# Nanobody variants against the SUMO-conjugating enzyme UBC9

The target is a fungal UBC9, the enzyme that attaches SUMO to other proteins. The nanobody's site consists mostly of loops, bordered by strand and helix residues.

Target sequence: MSLSQDRIMEELRKWRKKPLFGFYARPYRNRQGVRDMKKWECGIPGKAGTMWEGGLFKLTMTFPEEYPTKPPKCKFDPPLFHPNVFPKTGTVCLSILKEDESWSAGFSIKEILLGIQELLDNPNPESPAQDKPYHLLKKDPAAYRKRIRRVVKENPFIQE

Starting nanobody: EVQLVESGGGLVQPGGSLTLSCAASGSISDFYRMAWYRQAPGKKRELVAGILRKGTEFYADSVKGRFTISRDNAKNSVYLQMNSLRAEDTAVYYCAVYEDSSEKKKHWGQGTLVTVSS

The predicted pose of the binder on its target:
């Protein structure tokens, strides 16, 4: 079992012992029902008190062979309307997810998911990745908020 | 592999203008973000200006109204027009590009020095 697999197993054990309220995180299963420990399905709720409240946003976390030396790749699936999310792939642009910026091998999966949740309502204007949400955020904040409320309705935490 | 070459730096008086260029070795239509950063001695590297794939521009507050970013896809180049230069604009200016969701690091040029002095 590789060092990356050992670390991923430890992170899964820590998650299951004390999961974050409202979040989910679990390995994908392949056709034979065997877990793929290097690809996780995650859900990130919108933080209470923000315009994202009431949403639950699906995110795929993919671990490279060099994990934890290198960060996992985190993609919203489908791509989320957000200034720091790349539009084609849904990849999250965040300093703690970049090896040459603020990534640390000591970051837990919980810390990563909390950092992404915080990014939702605290977009980084110095690292925009998606034209339309960035444009609305800067030029028409009311329209930005209205569009986010629609995104939340399309991704409800409580399914009806 | 992408290589970036910055040019256009130099010595200029306060109030003057310079145009910086960044030529890329590949098609810039593959990049979702192209940006200029600068680093003054003893300071951290900071954003100056950038442009997204669909043309949305973004600027640091300190340069808004004075600097204009543009690009020329046919020449695989990004330009920074710097007007009304001030002493605090003195720095090494770097071009950086990102591919969408690339697992590769962002690509940096070698830098071009801009000195604003009487």
């Amino acid at each position: 079992m590789s060092l990356s697999q050992d670390r991923i197993m430890e992170e899964l054990r820590k998650w299951r012992k004390k999961p974050l309220f409202g979040f989910y995180a679990r390995p994908y299963r392949n056709r034979q029902g065997v877990r793929d420990m290097k690809k996780w399905e995650c859900g990130i709720p919108g933080k209470a008190g923000t315009m994202w409240e009431g949403g639950l946003f699906k995110l795929t976390m993919t671990f490279p062979e060099e994990y934890p030396t290198k960060p996992p790749k985190c993609k919203f699936d489908p791509p989320l309307f957000h200034p720091n999310v790349f539009p084609k792939t849904g990849t999250v642009c965040l300093s703690i997810l970049k090896e040459d910026e603020s990534w640390s091998a000591g970051f837990s999966i919980k810390e990563i998911l909390l950092g992404i949740q915080e990014l939702l309502d605290n977009p980084n204007p110095e690292s925009p990745a998606q034209d339309k949400p960035y444009h609305l955020l800067k030029k028409d904040p009311a329209a930005y908020r209205k569009r986010i409320r629609r995104v939340v309705k399309e991704n409800p935490f409580i399914q009806e | 592999e992408v290589q970036l070459v910055e040019s256009g730096g130099g010595l200029v008086q306060p109030g003057g203008s310079l145009t910086l260029s960044c030529a890329a070795s590949g098609s810039i239509s593959d990049f979702y973000r192209m940006a200029w950063y600068r680093q003054a001695p003893g300071k951290k590297r900071e954003l100056v200006a950038g442009i997204l794939r669909k043309g949305t521009e973004f600027y640091a507050d300190s340069v808004k109204g004075r600097f204009t970013i543009s690009r020329d896809n046919a020449k695989n180049s990004v330009y920074l027009q710097m007007n009304s230069l001030r002493a605090e604009d003195t720095a090494v200016y770097y071009c950086a590009v990102y591919e969408d969701s690339s697992e590769k690091k962002k690509h940096w040029g070698q830098g071009t020095l801009v000195t604003v002095s009487s």

On the target, one stretch of the site runs from Phe86 to Lys98 and another from Glu126 to Lys138, with Lys73 and Lys75 on a nearby strand. Numbering is sequential along each chain and follows no antibody scheme. All structures and binding effects here are computed, so experiments might disagree. Each mutant is built on and compared with the incumbent, the best design so far.

## 1. Tyr32Ile, Leu52Ile and Asp100Arg

The binder's Tyr32 rests on target Phe86, Pro87 and Lys88, its Leu52 on Pro128, Ala129 and Asp131, and its Asp100 touches Phe86 and hydrogen-bonds to Thr89. What happens when all three change?

The mutant is predicted to impair binding. No reliable pose emerges, so the cause is uncertain, though arginine may fit the Thr89 loop poorly.

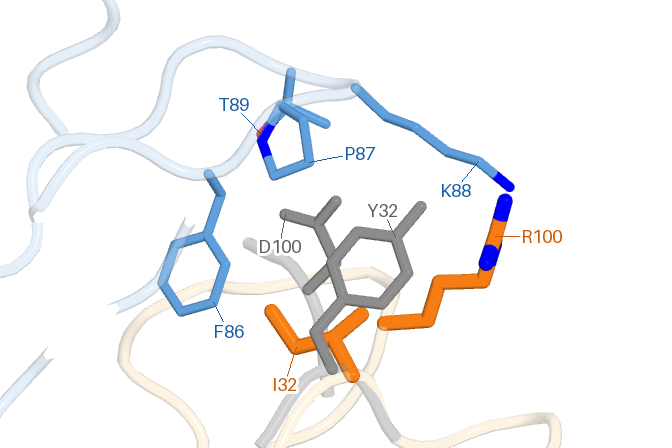
Asp100Arg and Tyr32Ile overlaid on the incumbent's pose, with old side chains gray, new ones orange and target Phe86 to Thr89 blue. These views use one predicted model apiece and draw its polar contacts as dashes; the description keeps to bonds found in a majority of the models.

## 2. Arg33His, Gly55Leu and Ser102Ala

In CDR1, Arg33 hydrogen-bonds to the backbone of target Ser127 and Pro128, despite the like charge of target Lys98 nearby. Gly55 and Ser102 only graze target Asp131 and Lys73, respectively. How do their replacements fare?

Together they are predicted to impair binding, and the nanobody's placement becomes uncertain. Histidine may lack the reach for those backbone bonds.

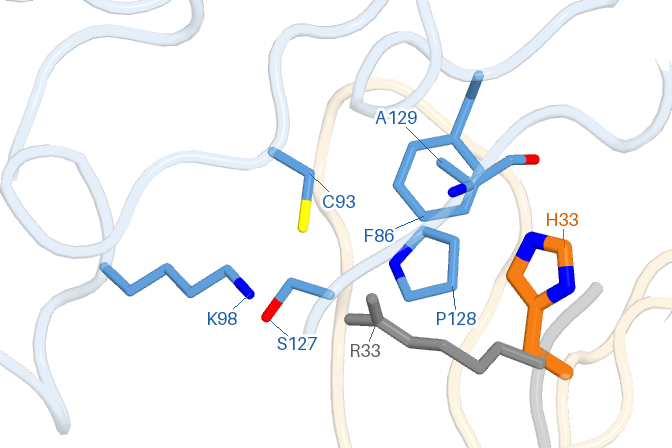
Arg33His on the incumbent's pose, near target Lys98, Ser127 and Pro128.

## 3. Arg33Met and Asp100Trp

Can hydrophobic side chains stand in for Arg33, bonded to target Ser127 and Pro128, and Asp100, bonded to target Thr89?

The prediction is impaired binding, without a dependable pose. Neither replacement is likely to reproduce the original hydrogen bonds, though their effects cannot be separated.

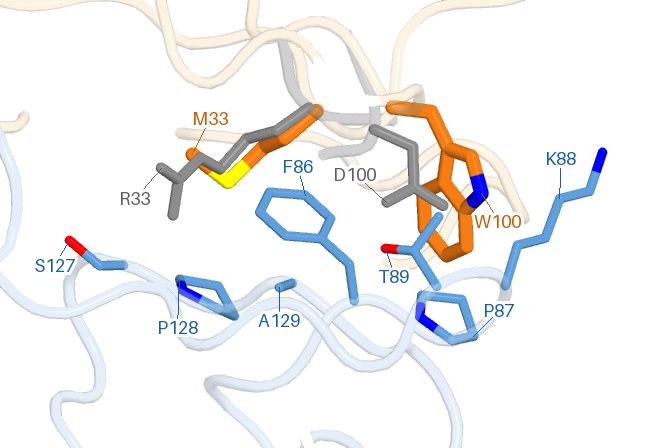
Asp100Trp and Arg33Met on the incumbent's pose, with target Phe86, Thr89, Ser127 and Pro128.

## 4. Arg33Phe and Ser101Asp

What if Arg33, beside target Ser127 and Pro128, turns aromatic while Ser101, which just brushes target Thr89, turns acidic?

This pair is predicted to impair binding. The geometry is unresolved, but phenylalanine's inability to donate side-chain hydrogen bonds may contribute.

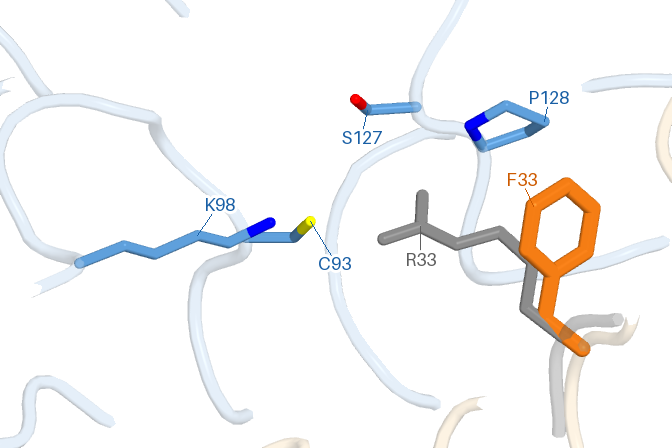
Arg33Phe overlaid on the incumbent's pose among target Cys93, Lys98, Ser127 and Pro128.

## 5. Arg33Gly, Lys54Asn and Asp100Tyr

In CDR2, Lys54 lies against target Asp131 and bonds to it through its own backbone. What comes of changing it along with Arg33 and Asp100, which hold the target's Ser127 and Thr89 loops?

Binding is predicted to suffer, and no trustworthy complex results. Glycine removes the side chain at 33 and tyrosine adds bulk at 100, possibly loosening both holds.

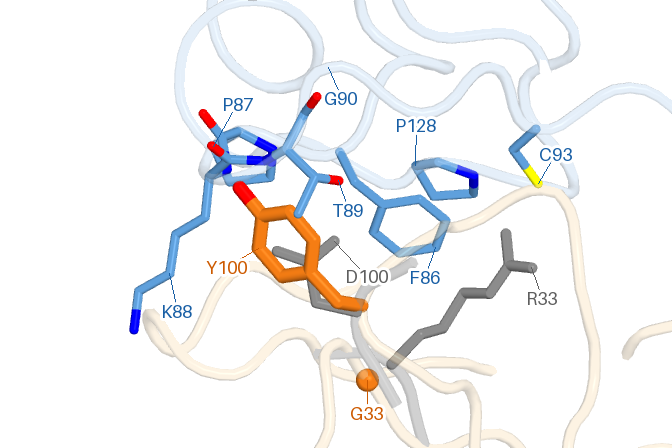
Asp100Tyr and Arg33Gly on the incumbent's pose, near target Phe86, Thr89 and Pro128.

## 6. Glu57Ala, Asp100Ser and Glu103Ala

Glu57 skims target Tyr134, Asp100 meets target Phe86 and Thr89, and Glu103 forms a salt bridge with target Lys73. What does removing these acids do?

Their removal is predicted to impair binding and leaves the pose in doubt. Lost polar contacts could explain this. The starting design remains the incumbent.

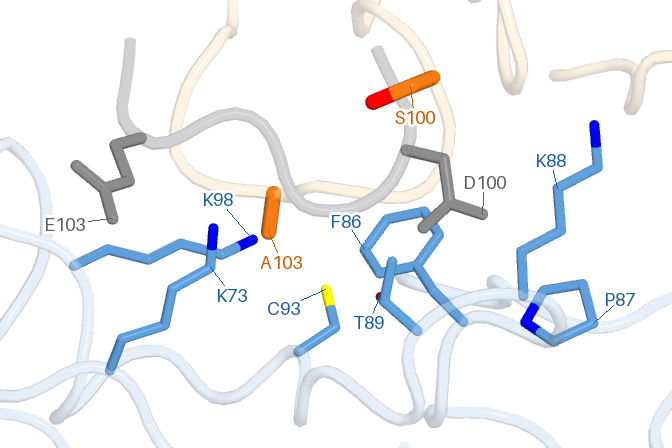
Asp100Ser and Glu103Ala overlaid on the incumbent's pose, with target Lys73, Phe86 and Thr89.

## 7. Ser102Gly and Lys104Gln

In CDR3, Ser102 scarcely reaches target Lys73, and Lys104 has no lasting partner on the target. How do glycine and glutamine compare?

They are predicted to improve binding, and both are carried forward. Gln104 settles against target Thr91 and Cys93 and hydrogen-bonds to the backbone of Val92, while Gly102 makes only glancing contacts. Elsewhere, binder Arg53 no longer sits close to target Lys88, and Lys54 loses its backbone bond to target Asp131. A neutral amide plausibly suits this lysine-rich region better than another positive charge, although glycine's flexibility may also help.

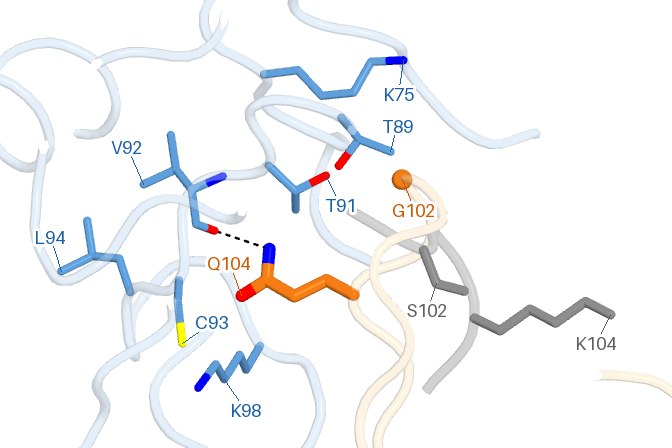
Lys104Gln and Ser102Gly, with the old binder laid onto the new pose near target Thr91, Val92 and Cys93.

## 8. Tyr32Val

Tyr32 now touches target Phe86, Pro87 and Ala129 and hydrogen-bonds to Asp131. What does a smaller, nonpolar side chain do here?

Valine is predicted to improve binding and joins the incumbent. It keeps only the Phe86 and Pro87 contacts. Binder Lys54 regains its backbone bond to target Asp131, and the backbones of Gly102 and Glu103 bond to target Lys73, though Glu103 loses its salt bridge. Valine may supply the useful packing while letting the neighbouring loops settle.

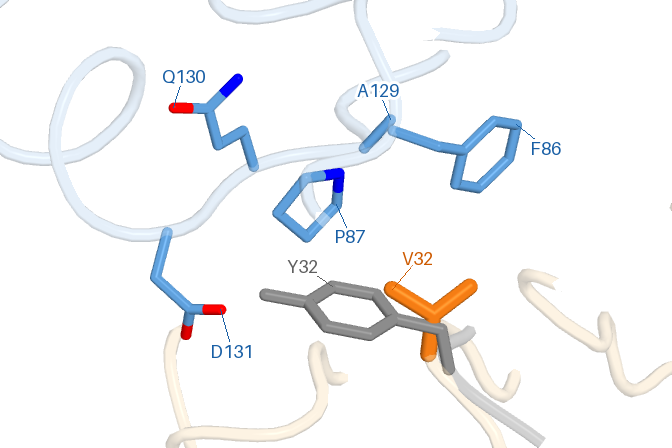
Tyr32Val beside target Phe86, Pro87, Ala129 and Asp131.

## 9. Lys54Arg, Tyr98Arg and Lys106Asn

Lys54 holds target Asp131, Tyr98 lightly touches target Phe86, and Lys106 forms salt bridges with the target's own Asp100 and Glu101. What is the net effect of replacing them?

The combination is predicted to improve binding and becomes the incumbent. Arg54 keeps the same contacts, Arg98 lies against target Phe86 despite nearby target Lys98, and Asn106 has no steady partner. Gln104 regains a bond to target Val92 that has lapsed in the previous incumbent, while the backbone bonds to target Lys73 and Arg33's packing against target Ser127 disappear. Fuller coverage of Phe86 may outweigh the losses, but no change is tested alone.

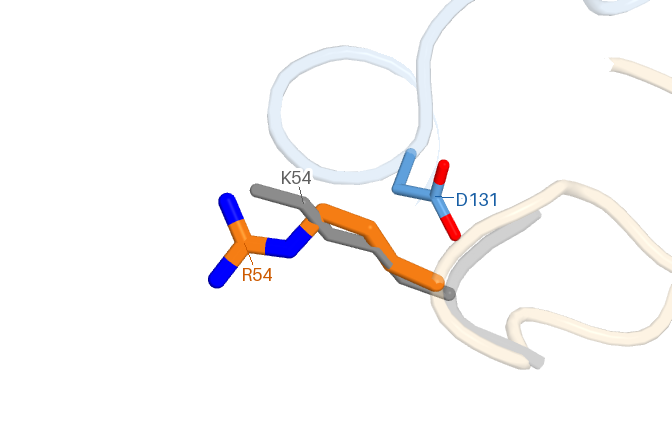
Lys54Arg next to target Asp131.

## 10. Leu52Arg

Leu52 nestles against the target from Pro128 through Asp131. Can arginine take its place?

This single change is predicted to impair binding severely, with no credible pose. A long, charged side chain probably cannot match leucine's close, nonpolar fit.

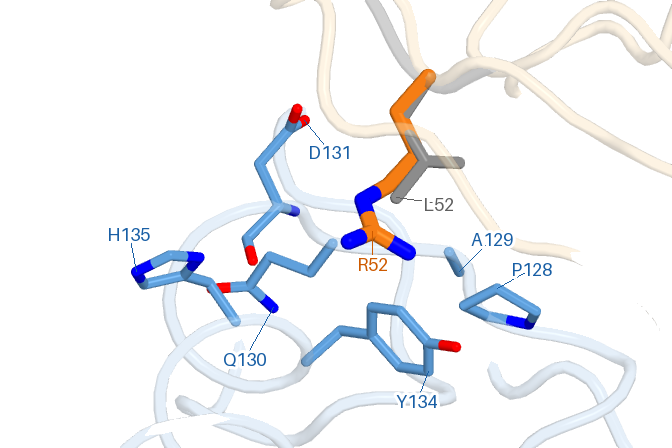
Leu52Arg on the incumbent's pose, with target Pro128 to Asp131 and Tyr134.

## 11. Arg33Leu

Arg33 hydrogen-bonds to target Ser127 and the backbone of Pro128, still close to target Lys98. What if it alone becomes leucine?

A large loss of binding is predicted. Leu33 makes no stable contact, binder Leu47 leaves target Glu126, and Gly55 loses a backbone bond to target Asp131. New packing of Phe58 on target Glu126 and Gln104 on target Thr91 does not compensate. Arginine's hydrogen bonds appear to outweigh any charge repulsion, consistent with the earlier mutants at 33.

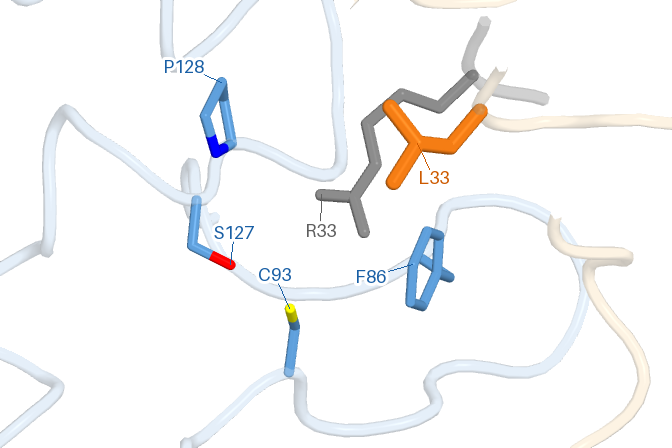
Arg33Leu among target Phe86, Cys93, Ser127 and Pro128.

## 12. Phe58His, Asp100Tyr and Ser101Gln

Phe58 leans on target Pro128 and Tyr134, Asp100 now hydrogen-bonds to target Lys88 and Thr89, and Ser101 grazes that threonine. How does the interface respond to changing them together?

The mutant is predicted to impair binding greatly and cannot be placed reliably. Histidine may weaken the nonpolar packing, and tyrosine may not fit where aspartate does.

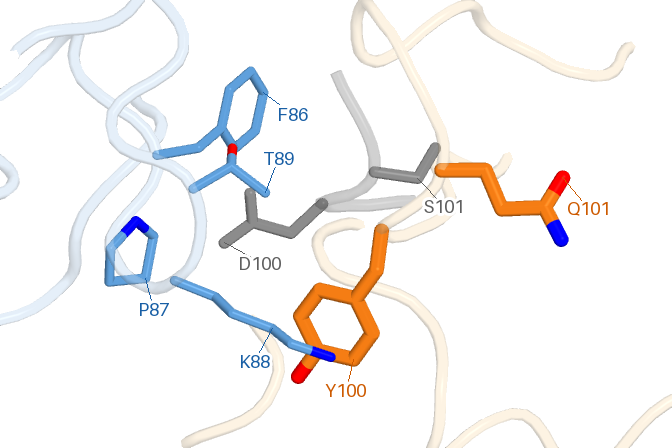
Asp100Tyr and Ser101Gln overlaid on the incumbent's pose beside target Phe86 to Thr89.

## 13. Val32Ile, Leu52Val and Arg54Gly

Val32 sits on target Phe86 and Pro87, Leu52 along target Pro128 to Asp131, and Arg54 against that aspartate. What follows from enlarging the first and shrinking the others?

Predicted binding falls sharply, and the pose is unreliable. Valine at 52 may be too short, or glycine may make CDR2 too flexible, but isoleucine could also play a part.

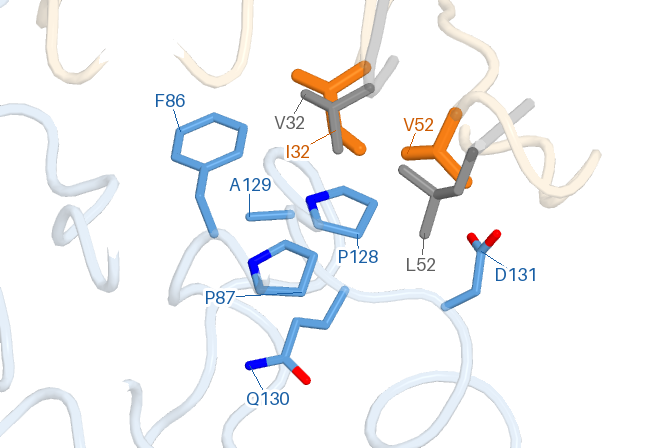
Leu52Val and Val32Ile with target Phe86, Pro87 and Pro128 to Asp131.

## 14. Leu52Phe and Arg54Leu

Leu52 covers target Pro128 to Asp131, and Arg54 also contacts Asp131. How do phenylalanine and leucine serve there?

They are predicted to impair binding heavily, leaving no convincing pose. With the other mutants at 52, this suggests that leucine's shape matters beyond its hydrophobicity, although the change at 54 may share responsibility.

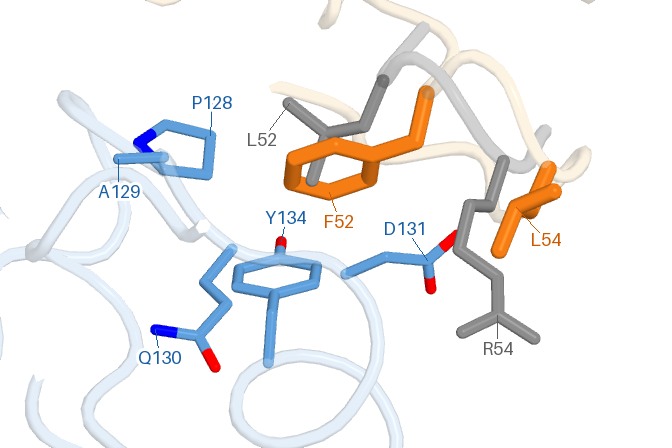
Leu52Phe and Arg54Leu near target Pro128 to Asp131 and Tyr134.

## 15. Asp100Ser

Binder Asp100 presses against target Phe86, Lys88 and Thr89, hydrogen-bonding to the backbone of the latter two and to the threonine's side chain. Can a smaller polar residue do that job?

Serine is predicted to impair binding strongly. It only brushes Thr89, while binder Val32 leaves target Pro87, and Arg54 and Gly55 lose their backbone bonds to target Asp131. The carboxylate seems to anchor CDR3 and help position the other loops, which fits every other replacement tried here.

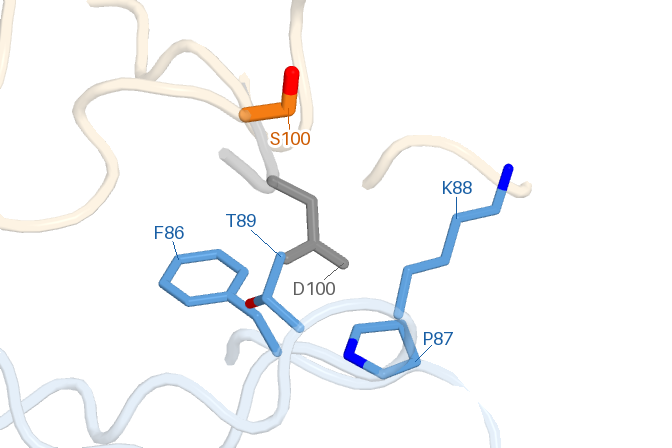
Asp100Ser beside target Phe86, Pro87, Lys88 and Thr89.

## What does this target want from a binder?

The best design is mutant 9, carrying Tyr32Val, Lys54Arg, Tyr98Arg, Ser102Gly, Lys104Gln and Lys106Asn. It is predicted to bind far better than the start, with moderate confidence in the modelled interface.

Final nanobody: EVQLVESGGGLVQPGGSLTLSCAASGSISDFVRMAWYRQAPGKKRELVAGILRRGTEFYADSVKGRFTISRDNAKNSVYLQMNSLRAEDTAVYYCAVREDSGEQKNHWGQGTLVTVSS

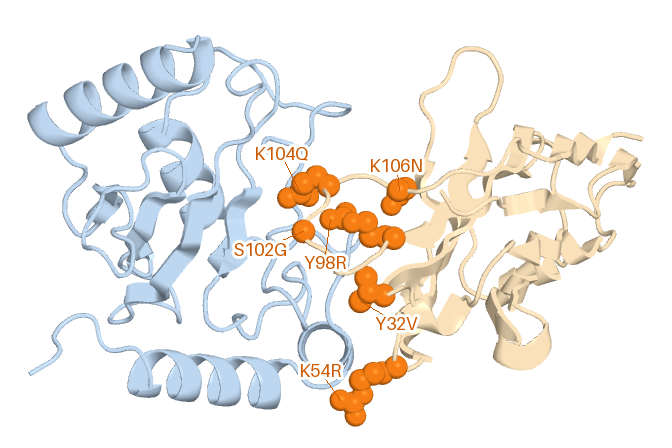
The final complex, with the target pale blue, the binder pale orange and side chains that differ from the start as orange spheres.

The predictions most clearly favor keeping three binder residues: Arg33 to donate hydrogen bonds to target Ser127 and Pro128, Leu52 to fit along target Pro128 to Asp131, and Asp100 to accept hydrogen bonds from target Lys88 and Thr89. Around them, the backbone of binder residues 54 to 56 holds target Asp131, and aromatic Phe58 covers target Pro128 and Tyr134.

They also favor compact valine over tyrosine at 32, against target Phe86 and Pro87. Neutral Gln104 near target Val92 and Arg98 on Phe86 belong to favored combinations, though neither is tested alone.

The predictions argue against changing the size or charge of Leu52, trading Asp100 for a smaller, aromatic or positive residue, or removing Arg33 merely because a target lysine lies nearby.